Mutations in a minibinder directed at a NUDIX domain-containing protein

The starting design was a 70-residue minibinder that lay along an exposed strand of its target, a NUDIX domain-containing protein from an Armatimonadota bacterium. All structures and outcomes described here were computed, and none was measured in an experiment.

Target sequence: MNDSPLPERPSARLLIVDQEHQAILLLRVNDPHLSARGDGRACWVTPGGGVDPGESFAQTAVRELWEETGLVAGRNAIIGGIVRDCRRVVPWGNPATPTQMLSIERYFAVRLLCAPSTVCDTNLVEGERAFICDYKWWTEAAIRSAADAGTDAFFPGDVPDYFTDAIAAASAASGV

Starting design: MSVDEIFEALEEEVYEHLKSALGKVDVKAELDGKEYPLLRAPKPENDEEIDEAMEEFRERIEEVKEEVRR

This is the structural model for those sequences.
Amino acid sequence: MNDSPLPERPSARLLIVDQEHQAILLLRVNDPHLSARGDGRACWVTPGGGVDPGESFAQTAVRELWEETGLVAGRNAIIGGIVRDCRRVVPWGNPATPTQMLSIERYFAVRLLCAPSTVCDTNLVEGERAFICDYKWWTEAAIRSAADAGTDAFFPGDVPDYFTDAIAAASAASGV
Amino acid sequence: MSVDEIFEALEEEVYEHLKSALGKVDVKAELDGKEYPLLRAPKPENDEEIDEAMEEFRERIEEVKEEVRR
């Protein structure tokens, strides 16, 4: 029985893989909650978002894939297996009286059936887009280098550790 | 909530997490602006693996409590 006193915030996250270049898509954001944690660095997140009432994690992954990248599951992308199941205690709420929240994050691999450049060229407008400043394909090495240089912050900070599993899971997401 | 209270509440959540996991398990806490890894484990395949992960988690939170006091 789950009787946690920590408020729970479930979200589906997407590890969208460019197999040829062994890169994943990250979104640059200026979200106030992350900007403070970025401490002046450029902030990069996986695509994804909160589970709406009545949605499963998988349904959220399909919806967020479309909303944030324009990709349509079952047409130009395949959502594959779950790479990570995460629980993260984070501060939340008013900075003057912050509370704790349990972020419940499920990371899905995504196989592209279209050219990676088409994702970066097409953005949907309105809604959550107010915070998204840029789209970029990152290799594992590029993420580690930028993090070590202190120029960029990544959420999750250990996303480079996901690469091997994400690439494998995206490849296996053949639909057969 | 104190660090002790957070970890006490989190223990039941971690147990349920391990029972329902569909991928590799990753548990973390951000405390005083610093992120602490608490558990990283493969998806458990049976009760023994869940028990092992819970043991690892319990040892880890004691280490973190000492570290946070500094």

The binder's first strand paired, backbone to backbone, with the target's Asp85, Arg87 and Val89. Its first helix covered Val89 and reached the target's N-terminal segment around Pro5, while the loop between helix and strand rested against the target's Ile82 and Arg106. Much of this target surface was charged, with Arg84, Arg87 and Arg88 lying along the strand and Asp158 and Asp165 nearby.

The first candidate carried K28D. The binder's Lys28, in the paired strand, formed a salt bridge with the target's Asp158 but lay close to the like charge of Arg88. The candidate ranked higher and became the best design so far. Asp28 kept the backbone hydrogen bonds to Arg87 and Val89 and formed a salt bridge with Arg88, while the binder's Asp26 gained one with Arg84. Turning repulsion from Arg88 into attraction probably outweighed the loss of the Asp158 pairing.

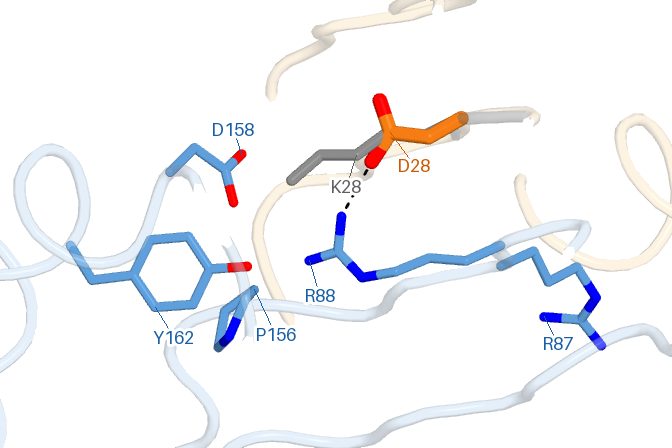
K28D is shown near the target's Arg87, Arg88 and Asp158, with the old side chain in gray, the new one in orange and target residues in blue. In every panel, a dashed line is a polar contact in that particular model; the discussion ignores those that don't recur across predictions.

M1P replaced the binder's N-terminal methionine, which rested on the target's Leu6. The mutation was predicted to be harmless, with no gain, and was not kept. Proline only grazed the target's Pro5, so the methionine's contact seemed dispensable.

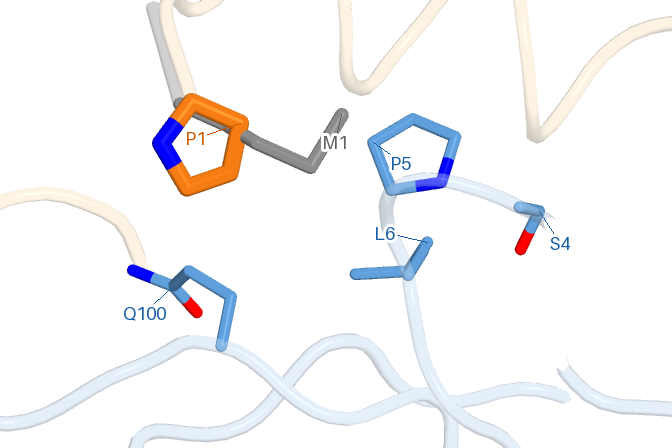
M1P is shown with the target's Ser4, Pro5, Leu6 and Gln100.

In the binder's loop, L22M changed a leucine that lay against the target's Ile82 and Arg106 and hydrogen-bonded to Asp85 through its backbone. The ranking stayed about level, and leucine remained. Methionine, a similarly sized hydrophobic residue, reproduced the same contacts.

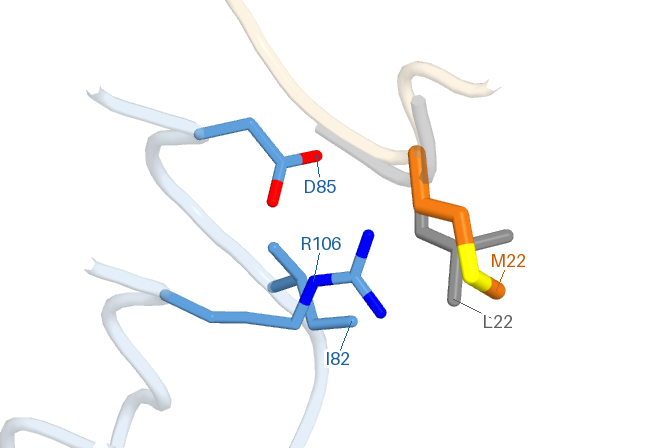
L22M is shown with the target's Ile82, Asp85 and Arg106.

A9R placed arginine in the first helix, where Ala9 lightly touched the target's Pro5 and Leu6. This candidate ranked far lower and was discarded. No reliable binding arrangement could be modelled, so the cause remained uncertain, although a long, charged side chain may have fitted poorly against these nonpolar residues.

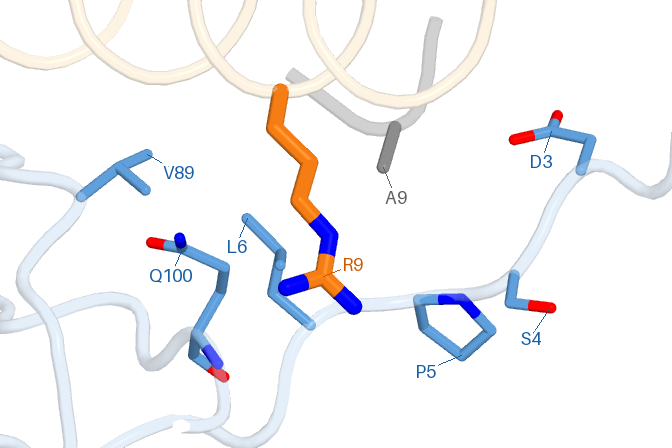
A9R, overlaid on the earlier design's pose, is shown with target residues including Pro5, Leu6 and Val89.

The next candidate combined E13K, H17Y and V25I. In the helix, Glu13 formed a salt bridge with the target's Arg87, touched Leu102 and lay near the like-charged Glu8, while His17 hydrogen-bonded to Arg87 and the backbone of Asp85. Val25, in the strand, just reached Asp85. The combination ranked lower and was dropped. Lys13 paired with Glu8 in place of Arg87, Tyr17 kept the hydrogen bond to Asp85 but not to Arg87, and Ile25 made no lasting contact. Backbone bonds from the binder's Gly23 and Lys24 to the target's Asp85 and Val83, respectively, also disappeared. Weaker engagement of Arg87 and the strand was a plausible cause, but no single mutation could be blamed.

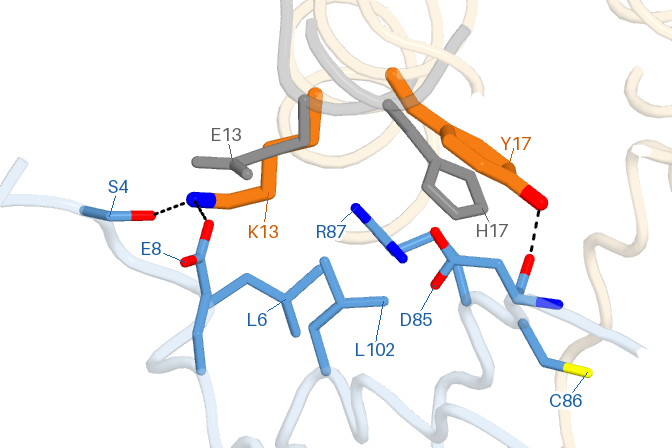
E13K and H17Y are shown with target residues including Glu8, Asp85, Arg87 and Leu102.

D4E lengthened an acidic side chain early in the helix that had no regular contact with the target. It was predicted to be harmless but no improvement, and Asp4 stayed. Glutamate likewise remained out of contact, which probably explained the unchanged ranking.

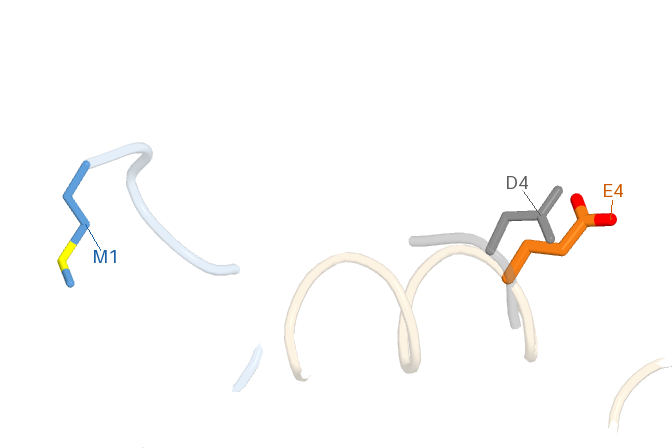
D4E is shown with the target's Met1.

A29K altered the paired strand, where the binder's Ala29 sat against the target's Val89. It was predicted to be very harmful and was rejected. The variant could not be placed on the target with confidence. Since the binder's Ile6 and Leu10 also gathered around Val89, lysine may have forced bulk and charge into a snug hydrophobic cluster.

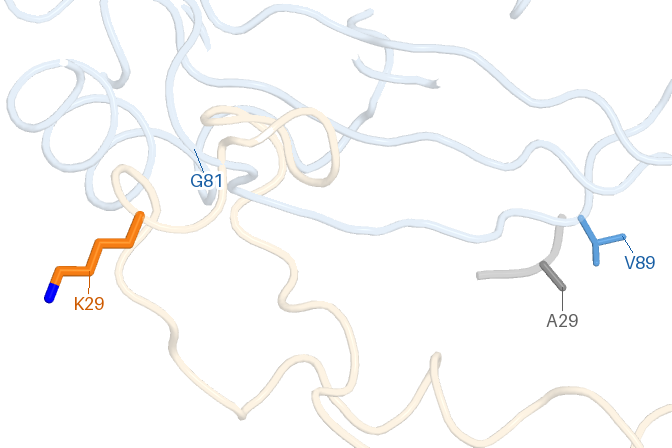
A29K, overlaid on the earlier design's pose, is shown with the target's Gly81 and Val89.

M1P then returned together with A21S and D26V. Met1 touched the target's Leu6, and Ala21, in the loop, brushed Asp85. Asp26 made backbone bonds to Asp85 and Arg87, touched Cys86 and formed a salt bridge with Arg84, but lay near the like-charged Asp158. The candidate ranked higher, and all three mutations passed into the best design so far. Pro1 had no stable contact, Ser21 still brushed Asp85, and Val26 kept the backbone bonds while packing against Arg84 and Cys86. Valine favors strands and removed a negative charge near Asp158, which offered a reasonable explanation. However, neither D26V nor A21S was tested alone, so the gain could be credited only to the set.

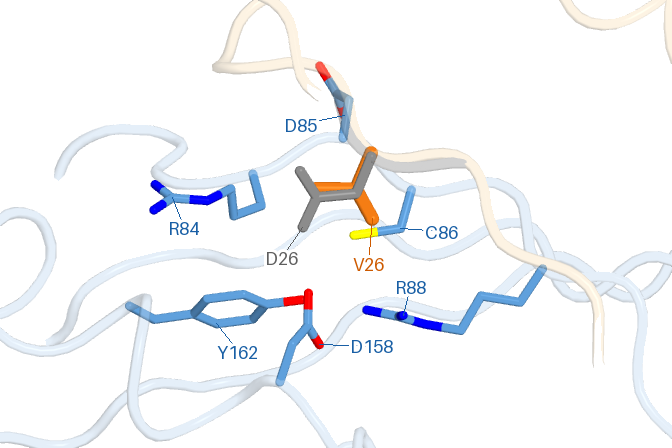
D26V is shown with target residues including Arg84, Cys86 and Asp158.

K24P changed the start of the binder's strand. Lys24 made backbone bonds to the target's Val83 and Asp85, lay against the like-charged Arg84 and formed a salt bridge with Asp165. The candidate ranked about the same, so lysine was retained. Proline, which has no backbone NH, kept only the Asp85 bond, and the binder's Ala9 lost touch with Pro5. Relief of repulsion from Arg84 or a stiffer backbone may have offset these losses.

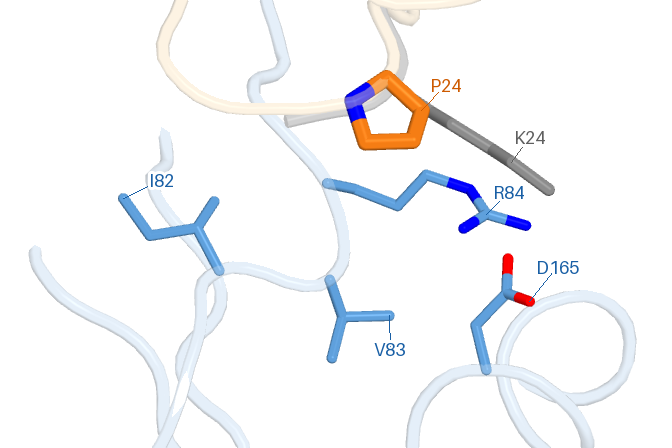
K24P is shown with the target's Ile82, Val83, Arg84 and Asp165.

G23H added a side chain at a loop glycine whose backbone hydrogen-bonded to the target's Asp85. The mutation was predicted to be harmful and was set aside. His23 kept that bond, packed against Ile82 and Val83 and hydrogen-bonded to the backbone of Val83, but the binder's Lys24 lost its own backbone bond to Val83. The added contacts apparently did not make up for disturbing the strand pairing, or for giving up glycine's conformational freedom.

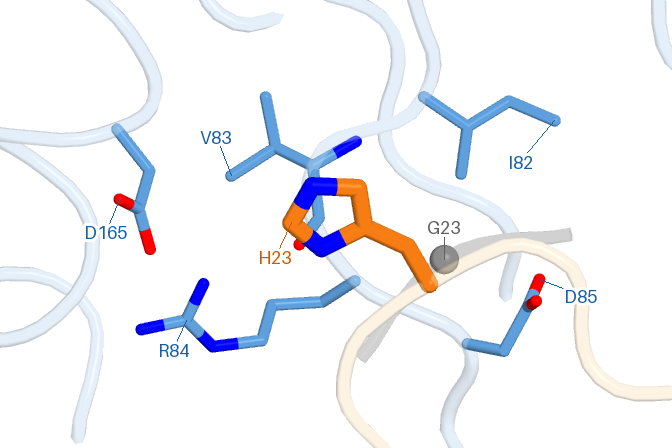
G23H is shown with target residues including Ile82, Val83 and Asp85.

L22E introduced a charge where the binder's leucine met the target's Ile82 and Arg106. The candidate ranked alongside the best design so far and did not replace it. Glu22 preserved the existing contacts and added a salt bridge with Arg106, whose benefit may have been cancelled by the cost of stripping water from the charged groups.

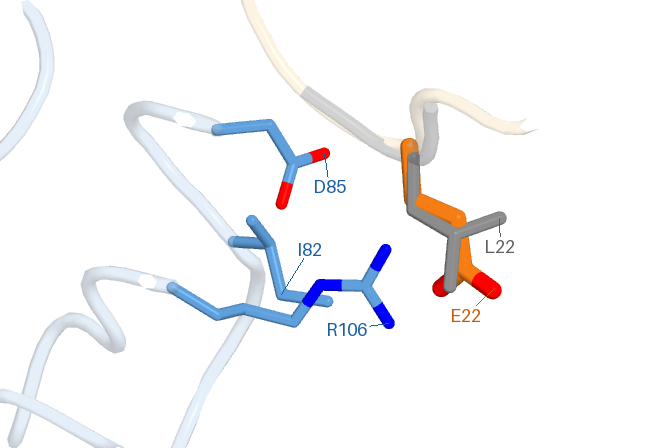
L22E is shown with the target's Ile82, Asp85 and Arg106.

E5D shortened a helical glutamate that had no persistent contact with the target. The ranking hardly moved, and the mutation was not adopted. Asp5 only skimmed the target's Pro5, consistent with a position at the margin of the interface.

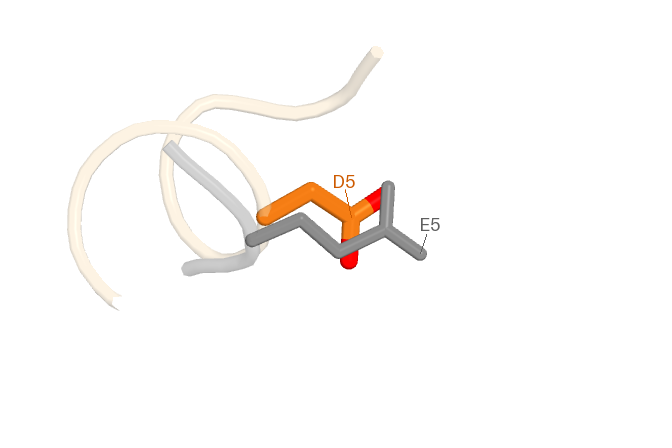
E5D is shown with no target residue near enough to be drawn.

H17L replaced the helical histidine that lay over the target's Asp85, Cys86 and Arg87 and hydrogen-bonded to Arg87 and the backbone of Asp85. This mutation was predicted to be helpful and joined the best design so far. Leu17 packed against Asp85 and Arg87 without either hydrogen bond. Leucine suits helices and can cover the nonpolar portions of charged side chains, advantages that may have been worth more than histidine's polar contacts.

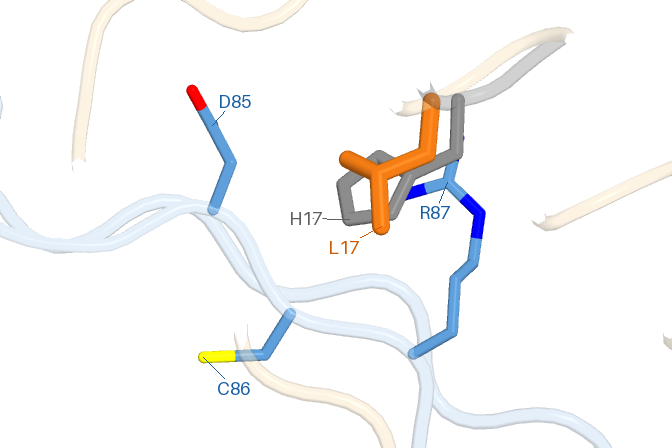
H17L is shown with the target's Asp85, Cys86 and Arg87.

L22F put an aromatic ring in place of the loop leucine beside the target's Ile82 and Arg106. It was predicted to be harmless, without benefit, and was left out. Phe22 made the same contacts, suggesting that the site had room for extra bulk but did not reward it.

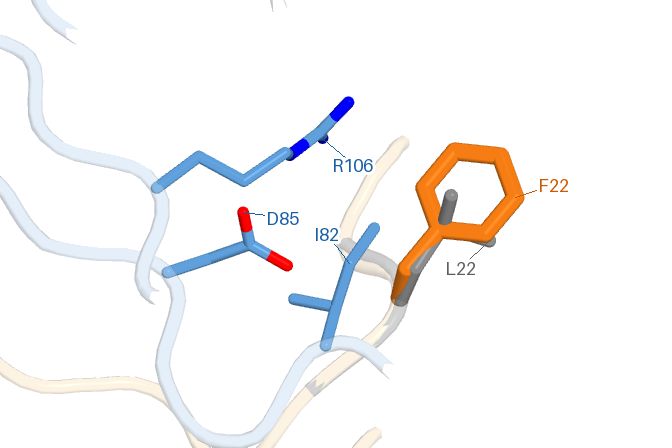
L22F is shown with the target's Ile82, Asp85 and Arg106.

L22I exchanged that leucine, still against the target's Ile82 and Arg106, for its isomer. The ranking was essentially unchanged, and Leu22 stayed. Isoleucine retained the contacts, and the backbone of the binder's Ser20 gained a hydrogen bond to Arg106. The tolerance of position 22 may have arisen because every residue tried preserved both the packing and the backbone bond to Asp85.

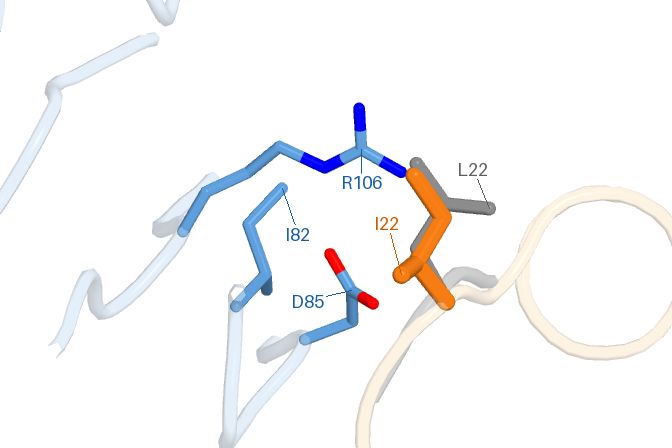
L22I is shown with the target's Ile82, Asp85 and Arg106.

Another candidate combined E13N, L17H and D28F. The binder's Glu13 and Asp28 formed salt bridges with the target's Arg87 and Arg88, respectively, and Leu17 lay on Asp85 and Arg87. The candidate ranked far lower and was abandoned. Asn13 hydrogen-bonded to Glu8 and Arg87, His17 regained its earlier hydrogen bonds, and Phe28 packed against Arg88 and Asp158 with the backbone pairing intact. Both arginine salt bridges were gone, as was one between the binder's Arg40 and the target's Asp158. These losses and the reversal of H17L probably contributed, in unknown proportions.

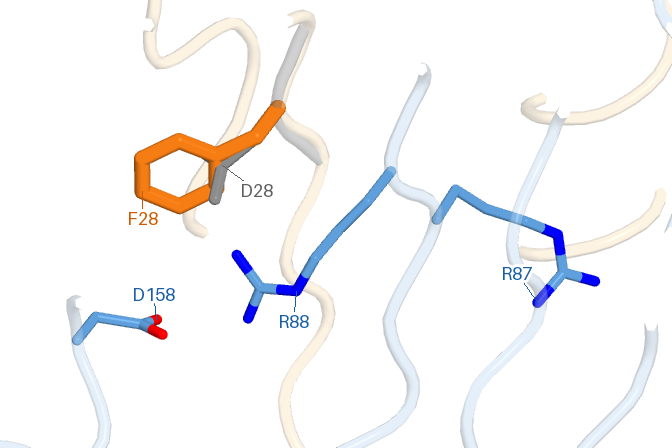
D28F is shown with the target's Arg87, Arg88 and Asp158.

A9M, G23M and K24Y were made together. Ala9 touched the target's Pro5, Gly23 made its backbone bond to Asp85, and Lys24 paired with Val83 and Asp85 while contacting Arg84 and Asp165. The set was predicted to be harmful and was not carried forward. Met9 reached Pro5 and Leu6, Met23 touched Ile82 but lost the Asp85 bond, and Tyr24 lay on Arg84 without the Val83 bond or the Asp165 salt bridge. The binder's Ile6 and Leu22 also lost contact with Leu6 and Arg106, respectively. As with G23H, the larger residues may have unsettled the loop, although their individual effects could not be separated.

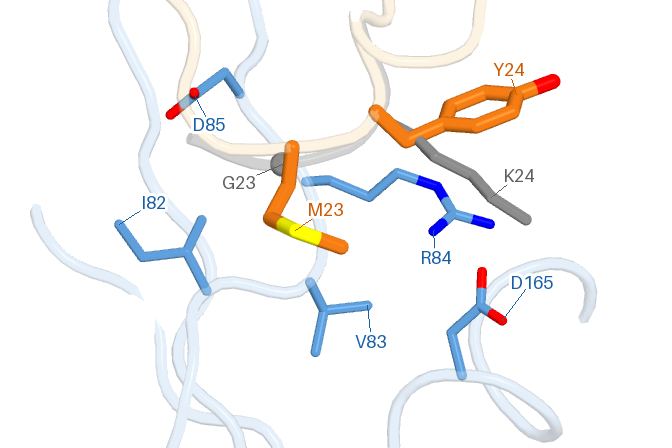
K24Y and G23M are shown with target residues including Ile82, Val83, Arg84, Asp85 and Asp165.

V25I was then tested alone, at the strand position that only just touched the target's Asp85. The candidate ranked about equally, and valine was kept. Ile25 made the same faint contact. This suggested that E13K, H17Y or both lay behind the earlier combination's decline, although the surrounding sequence had since changed.

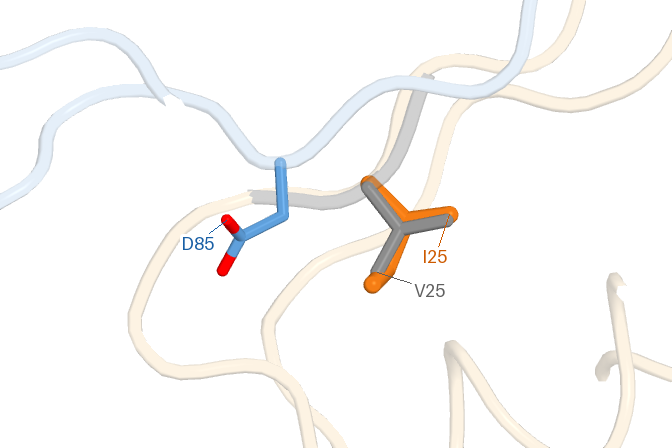
V25I is shown with the target's Asp85.

The best design overall carried M1P, H17L, A21S, D26V and K28D. It ranked far higher than the starting design, and its interface was predicted with confidence.

Final design: PSVDEIFEALEEEVYELLKSSLGKVVVDAELDGKEYPLLRAPKPENDEEIDEAMEEFRERIEEVKEEVRR

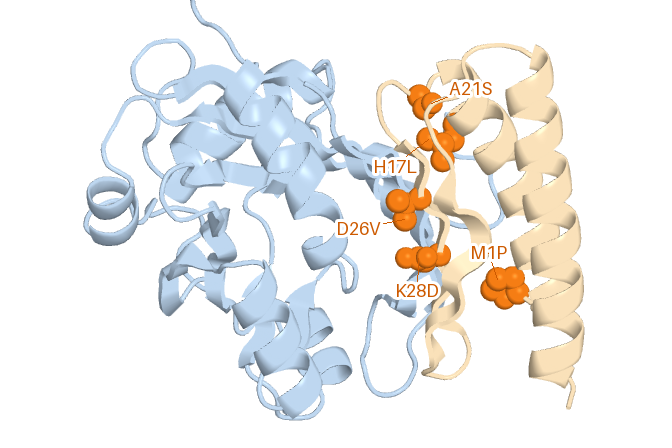
The final complex is shown with the target in pale blue, the binder in pale orange and the side chains that differ from the start as orange spheres.

For this target, the predictions favored a binder whose residues 24 to 30 paired with the exposed strand from Val83 to Val89. They favored aspartate at binder position 28, facing the target's Arg88, and leucine at 17, covering Asp85 and Arg87. Glutamate at 13, paired with Arg87, and valine at 26, against Arg84 and Cys86, also belonged to the preferred interface, although neither was isolated by a single mutation. The binder's Ile6, Leu10 and Ala29 supplied a hydrophobic cover for the target's Val89, while position 22 accepted varied side chains and positions 1, 4, 5 and 25 tolerated the changes tried. The predictions argued against long, positively charged residues in place of the alanines at 9 and 29, against bulk in place of Gly23, and against combinations that left the target's Arg87 and Arg88 without acidic partners.